Researcher: The target is a bacterial nucleotidyltransferase family protein, with this sequence: MVSLTHERVLAIALENATNRALLALLPKLDLPNCMLTAGCLFQTFWNVRSGRAAEWGIKDYDIAYFDEDLSWEAEDRVIARVRDACRHLGVNVEVRNQARVHLWYEAKFGAHYPQLKSVTEGIDRYLINSTCLGVDVVTGELYSTYGLEDLQNDVLSMNARNPQPVLFRRKADSYRERWPWLKVAG

The starting design is a 63-residue minibinder: LKNLTPAQRKKLRRMAKRFIERMFADGDSPYSIDSASESFASGEMTPAELAKRMNLYLRKEFQ

In silico complex, binder last:
Amino acid sequence: MVSLTHERVLAIALENATNRALLALLPKLDLPNCMLTAGCLFQTFWNVRSGRAAEWGIKDYDIAYFDEDLSWEAEDRVIARVRDACRHLGVNVEVRNQARVHLWYEAKFGAHYPQLKSVTEGIDRYLINSTCLGVDVVTGELYSTYGLEDLQNDVLSMNARNPQPVLFRRKADSYRERWPWLKVAG
Amino acid sequence: LKNLTPAQRKKLRRMAKRFIERMFADGDSPYSIDSASESFASGEMTPAELAKRMNLYLRKEFQ
């Protein structure tokens, strides 16, 4: 069996018309260090792998950027600008300055979160190894914290950089509701 | 959070509104459980806990 490549994962991600539209649009907005990340990438992969429509069951599209201006107002303007630019797509976009995640994370999720230095540091801390994915919107390059083996093998493994057993299991179970063939490791 | 100027109160209201929208958005967060709606349904989130979390968020933004 030929091992899964970054190139193949990118090709599959682009079978999702919304991903294509976002990757064409986002560079034009000049967001600093912007990546399309998380669910829209690995959920598209799971859909295509299992013969479902590429966009099936995808609830939102995560857009991460990194700007040292930590003000609430600066982020609010970016959120408004991106949502306005994406309105025609008819999907929910989640836009977050990764430099600000520590300011709202504990309030939302009940756990401490460190101040990040980059978008990829945020990706590195996702709950599940195979979900630690992002595409740089300027270069088109795929970033993967742990490579692609778990994605290729349909495995959901807890991320040792952010070990949250209860939250990991809940998230893994949530994904298995839509993709029941996924395997939970451990 | 006493003695806020009118401009600060307006900002506080906008921030609170967006915090609520974000807490109850139906999405797939890669960091943790998806939304307060799911936590509310499971009994993990009460109105008092939501208020506590909103206060924490607002205090961090007004540091």
């Amino acid at each position: 069996m030929v091992s899964l490549t970054h190139e193949r994962v990118l090709a599959i991600a682009l079978e999702n018309a919304t991903n294509r539209a976002l990757l064409a649009l986002l560079p034009k907005l000049d967001l600093p260090n912007c990546m399309l990340t998380a669910g829209c990438l690995f959920q598209t992969f799971w859909n295509v792998r299992s013969g479902r429509a590429a966009e099936w069951g995808i609830k939102d599209y995560d857009i991460a950027y990194f700007d040292e201006d930590l003000s609430w107002e600066a982020e609010d303007r970016v959120i408004a600008r991106v949502r306005d630019a994406c309105r025609h797509l008819g999907v929910n976009v989640e836009v977050r300055n990764q430099a600000r995640v520590h300011l709202w994370y504990e309030a939302k999720f009940g756990a401490h979160y460190p101040q990040l230095k980059s978008v990829t540091e945020g990706i590195d801390r996702y709950l599940i190894n195979s979900t630690c994915l992002g595409v740089d919107v300027v270069t088109g390059e795929l970033y993967s914290t742990y490579g692609l083996e778990d994605l290729q093998n349909d495995v959901l493994s807890m991320n040792a950089r952010n070990p949250q057993p209860v939250l990991f299991r809940r998230k893994a179970d949530s994904y298995r509701e839509r993709w029941p063939w996924l395997k939970v490791a451990g | 959070l006493k003695n806020l100027t009118p401009a600060q109160r307006k900002k506080l209201r906008r921030m609170a509104k967006r915090f609520i929208e974000r807490m109850f958005a139906d999405g797939d967060s890669p960091y943790s459980i998806d939304s307060a709606s799911e936590s509310f349904a499971s009994g993990e989130m009460t109105p008092a806990e939501l208020a506590k979390r909103m206060n924490l968020y607002l205090r961090k933004e007004f540091q």

What does the site look like?

Modeller: The binder's first helix lies against target W72 and the acidic E73, E75 and D76. Its third helix meets the target stretch from L103 to K108, and a binder loop reaches toward target Y126, R170 and R178. All structures and binding effects here come from computation, not experiment.

Researcher: R14K in the binder: keep or toss, binding-wise?

Modeller: Toss; predicted binding is far worse. In the first helix, R14 rests against target W72 and forms a salt bridge with D76. Lysine retains the charge, but the mutant cannot be placed reliably on the target, so the contacts leave the size of the loss unexplained.

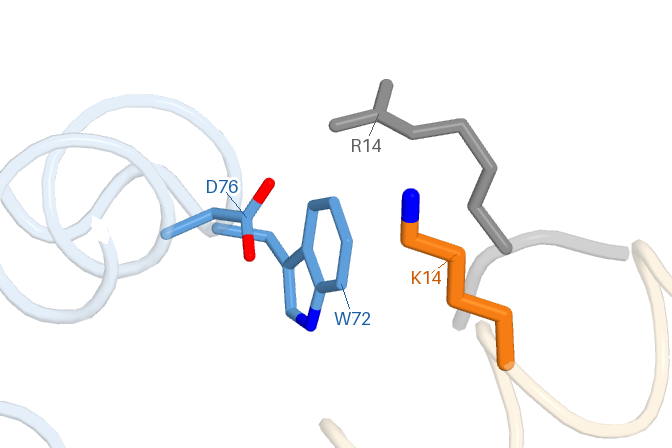
R14K overlaid on the earlier pose, with the old side chain gray, the new one orange, and target W72 and D76 blue. Dashes in these pictures mark polar contacts in a single prediction; a bond that most other predictions lack is treated as absent in the text.

Researcher: In which direction does S32G push binding?

Modeller: Sharply downward, in the prediction. Loop residue S32 touches target F109 and hydrogen-bonds through its backbone to K171, whereas the mutant has no dependable docking position. Glycine could still make a backbone bond, so the trouble may be added loop flexibility.

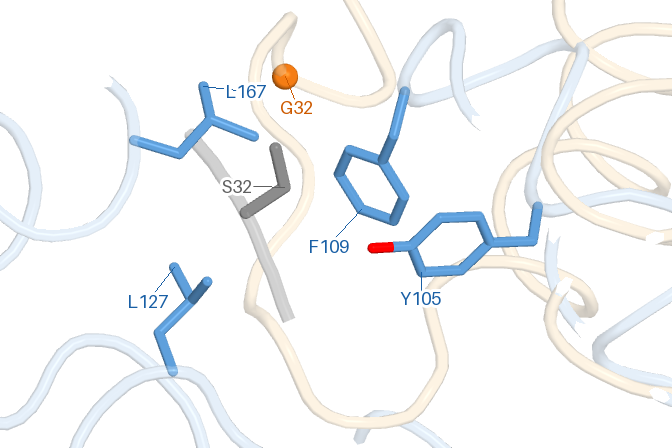
S32G overlaid on the earlier pose, with target Y105, F109, L127 and L167.

Researcher: What happens to binding if we go with R22F and D34P?

Modeller: It is predicted to improve, and this mutant becomes the incumbent, the best design so far. In the first helix, R22 pairs with target E75 but sits near the positive R96 and R100. Phenylalanine gives up the salt bridge, removes that likely repulsion and packs against target R96, W104 and K108. In the loop, D34 only grazes target K108 and K171, and proline makes no lasting contact, though it may stiffen the backbone. Either mutation could be responsible.

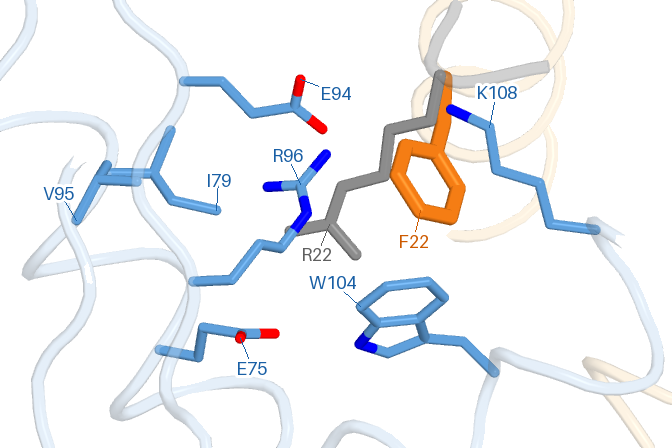
R22F among target E75, I79, E94, V95, R96, W104 and K108.

Researcher: State whether R14K is favourable or unfavourable for binding on this incumbent.

Modeller: Neither; it is modelled as neutral, and R14 stays. Lysine preserves both the packing against target W72 and the D76 salt bridge. The same mutation is very costly in the starting design, so its effect appears to depend on the rest of the binder.

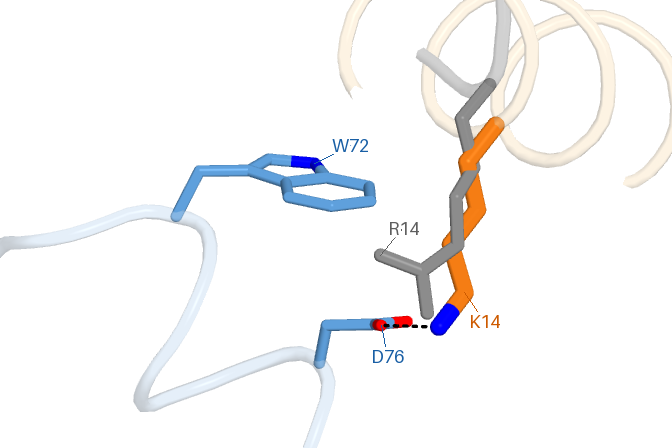
R14K beside target W72 and D76.

Researcher: If R14M went into the binder, would the complex be more or less stable?

Modeller: About equally stable, by prediction, so R14 remains. Methionine still lies against target W72 but cannot pair with D76. That suggests the salt bridge is dispensable here, although a new one between binder D28 and target K171 may compensate.

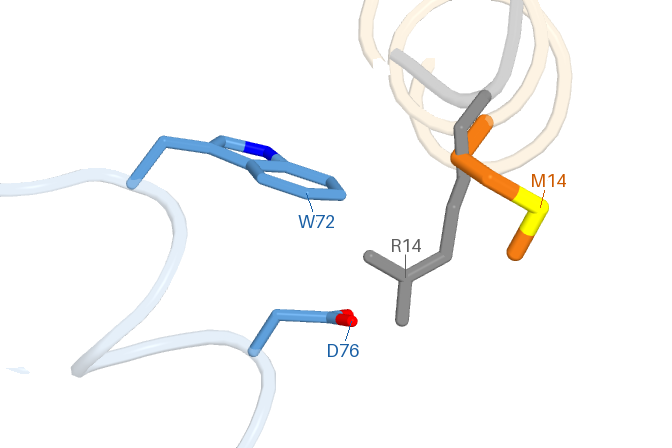
R14M beside target W72 and D76.

Researcher: M45L: keep or toss?

Modeller: Either; computed binding is essentially unaffected. Neither hydrophobic side chain at this loop position makes a lasting contact with the target. The incumbent retains M45.

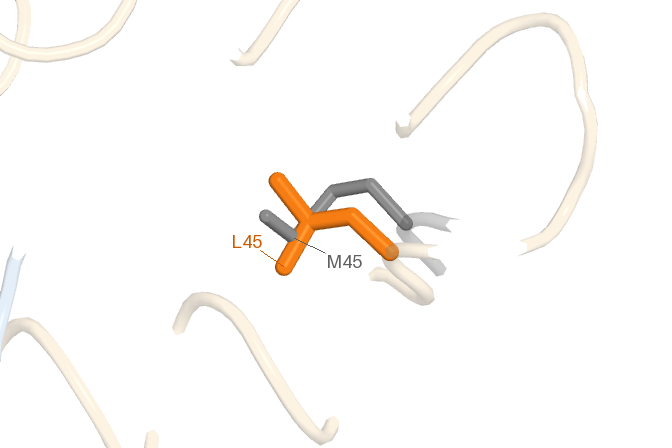
M45L, with no target residue near enough to draw.

Researcher: In which direction do D28R and Y31K push binding?

Modeller: Steeply downward in the prediction, so both are dropped. In the binder loop, D28 forms a salt bridge with target R178 and hydrogen bonds with Q43 and D60. Binder Y31 hydrogen-bonds to target Q98 and nestles among the aromatic W104, Y105, F109, Y113 and Y126. The mutant has no trustworthy bound arrangement. Arginine plausibly repels R178, and lysine may fill the aromatic pocket poorly, but their effects cannot be separated.

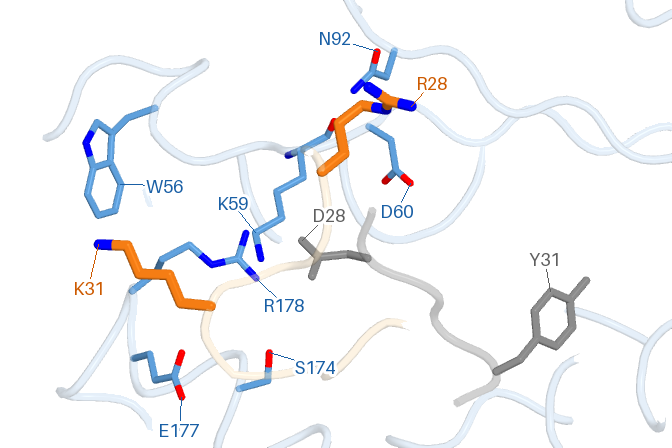
D28R and Y31K overlaid on the earlier pose, with target residues including K59, D60, E177 and R178.

Researcher: What happens to binding with M15L and K60W?

Modeller: It is expected to weaken, and the incumbent stands. Leucine in the first helix touches target W72 as methionine does, and tryptophan in the third touches target L103 as lysine does. Binder K11 loses its packing against target E73, but the contacts offer no clear cause and single out neither mutation.

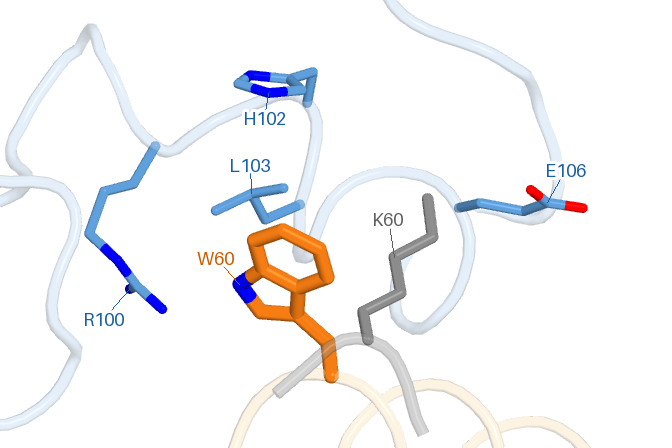
K60W near target R100, H102, L103 and E106.

Researcher: State whether L12A with S39L is favourable or unfavourable.

Modeller: Favourable for predicted binding, and both carry forward. Position 12, in the first helix, has no persistent target contact either way. In the second helix, L39 just brushes target R170, where serine has no steady partner. The loop contacts also shift: binder S29 gains hydrogen bonds to target D60 and E94, while binder P30 and Y31 lose backbone bonds to target L127 and Y105. The benefit may be indirect and cannot be assigned to one mutation.

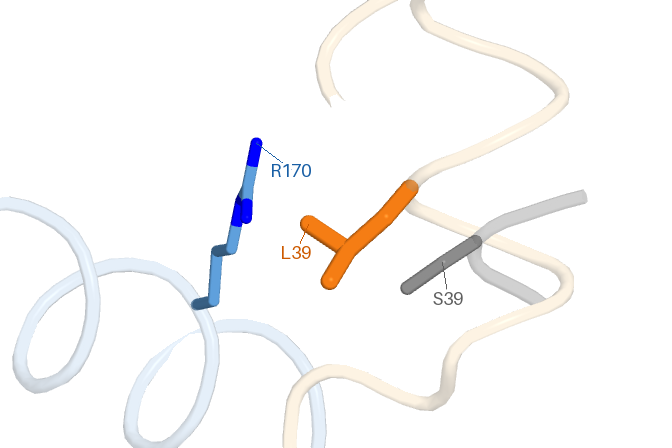
S39L beside target R170.

Researcher: If I33Y went in, would the complex be more or less stable?

Modeller: More stable, as modelled, making this the incumbent. Isoleucine in the loop lies against target R170 and K171; tyrosine keeps both and also reaches S174. A broad ring probably suits the long side chains of those basic residues.

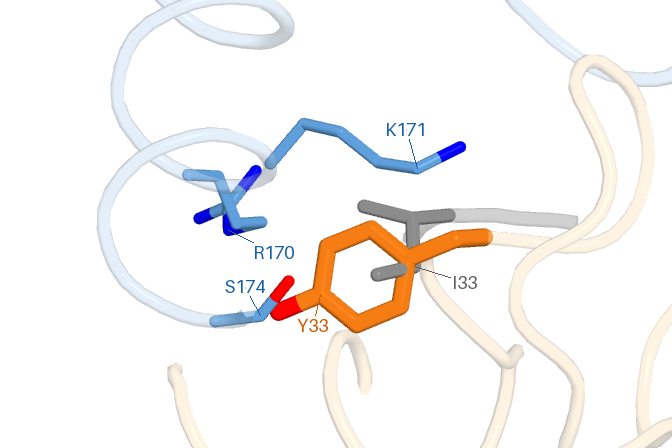
I33Y with target R170, K171 and S174.

Researcher: Y33W: keep or toss?

Modeller: Keep; predicted binding improves. Tryptophan holds on to target R170 and K171 and trades S174 for L167, a hydrophobic partner that likely suits the larger ring. Nearby contacts change too, with binder S29 gaining a hydrogen bond to target D62.

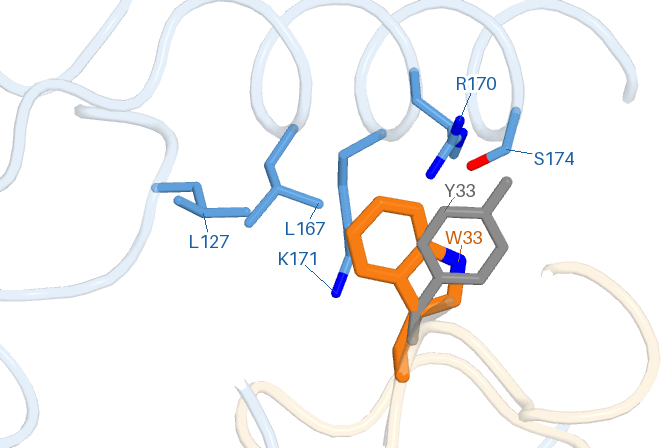
Y33W with target L127, L167, R170, K171 and S174.

Researcher: In which direction does R53F push binding?

Modeller: Far downward, by computation, so R53 stays. From the third helix, arginine touches target A107 and hydrogen-bonds to the backbone of K108. Phenylalanine retains the packing but cannot make that bond, and binder S29 and S32 lose their hydrogen bonds to target E94. Those polar losses may together explain the drop.

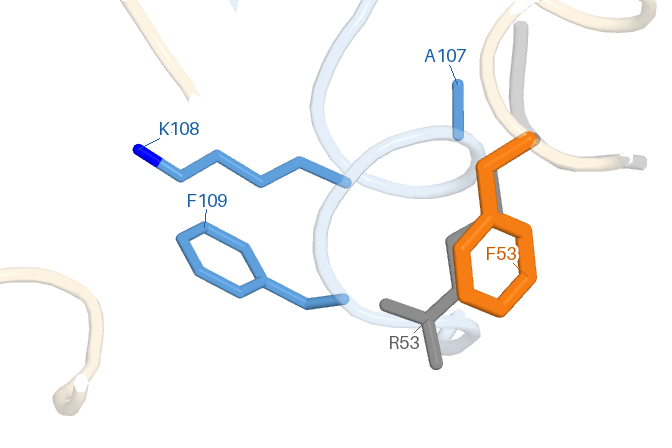
R53F beside target A107, K108 and F109.

Researcher: What happens to binding if we go with M54V?

Modeller: It improves in the prediction, and V54 joins the incumbent. Neither residue at this third-helix position steadily touches the target. Elsewhere, binder R18 gains a salt bridge with target E75 and packing against D76 and I79, while binder E21 loses a salt bridge with target R83. The smaller valine may alter how the binder's helices settle together.

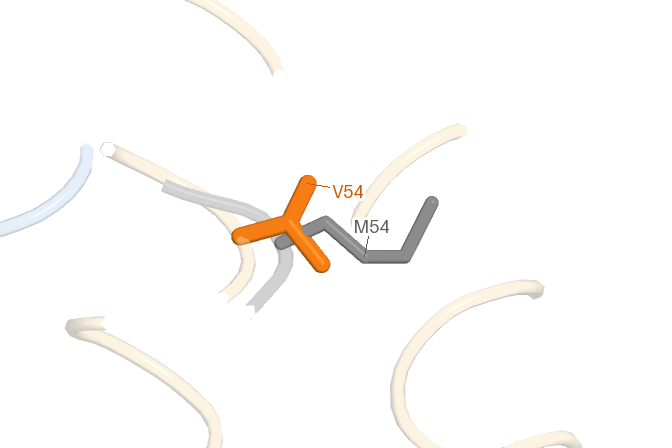
M54V, with no target residue within drawing range.

Researcher: State whether W33A is favourable or unfavourable.

Modeller: Unfavourable for computed binding, so W33 is retained. Alanine still touches target R170 and K171 but no longer reaches L167. This supports the idea that a large ring is useful for the surface it covers.

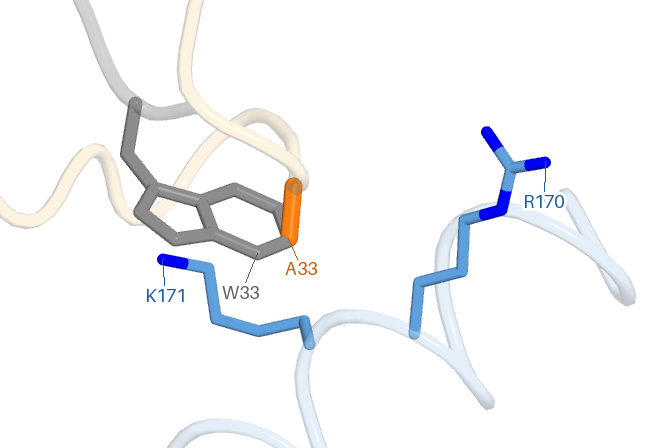
W33A with target R170 and K171, the old binder overlaid on the new pose.

Researcher: If M23D went in, would the complex be more or less stable?

Modeller: Much less stable, by prediction, and M23 stays. Both residues contact target K108 from the first helix, yet aspartate forms no salt bridge with it. Methionine probably suits the hydrocarbon stem of that lysine, where a short, charged side chain would be costly to shield from water. Binder F22 also loses its packing against target W104.

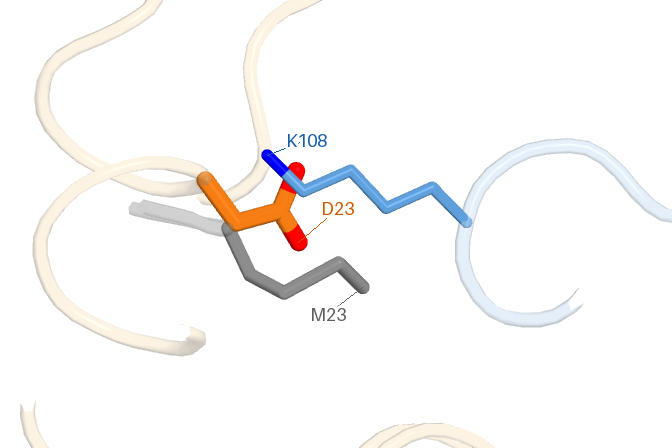
M23D beside target K108.

Researcher: W33D: keep or toss?

Modeller: Toss; modelled binding worsens. Aspartate touches only target K171, losing L167 and R170, and forms no salt bridge despite its basic neighbours. Binder R18 also loses its pairing with target E75. This patch seems to reward packing more than opposite charge.

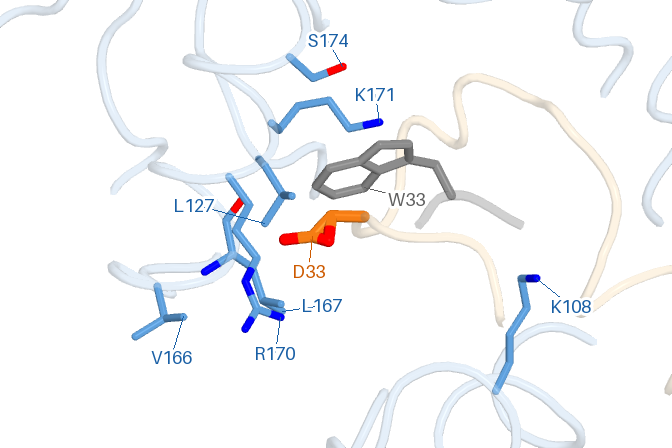
W33D with target residues including L167, R170, K171 and S174.

Researcher: Which design ranks best overall?

Modeller: The one carrying L12A, R22F, I33W, D34P, S39L and M54V, which is predicted to bind far better than the start and has a confidently modelled interface: LKNLTPAQRKKARRMAKRFIEFMFADGDSPYSWPSASELFASGEMTPAELAKRVNLYLRKEFQ

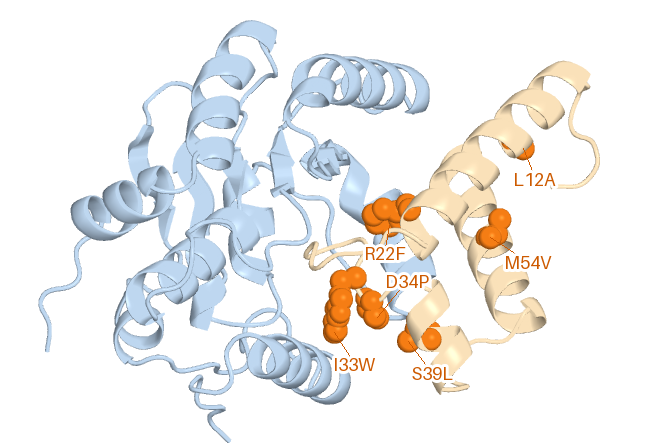
The final complex, with the target pale blue, the binder pale orange and side chains that differ from the start as orange spheres.

Researcher: What does this target want from a binder?

Modeller: The predictions favour a large aromatic at binder position 33, with tryptophan the best of those tried against target L167, R170 and K171. They also favour methionine at 23 against target K108, arginine at 53 beside target A107, and serine at 32. Paired mutations give less direct support to phenylalanine at 22 against target R96 and W104, an acid at 28 facing target R178, and tyrosine at 31 in the aromatic pocket.

Along the first helix, binder K11, R14 and R18 pair with the target's acidic patch, although position 14 tolerates lysine or methionine once F22 and P34 are present. Away from the interface, valine is preferred to methionine at 54.

The predictions argue against aspartate at 23 or 33, even with positive target residues nearby, and against alanine at 33, glycine at 32 and phenylalanine at 53. They also disfavour making 28 and 31 both basic, or combining M15L with K60W.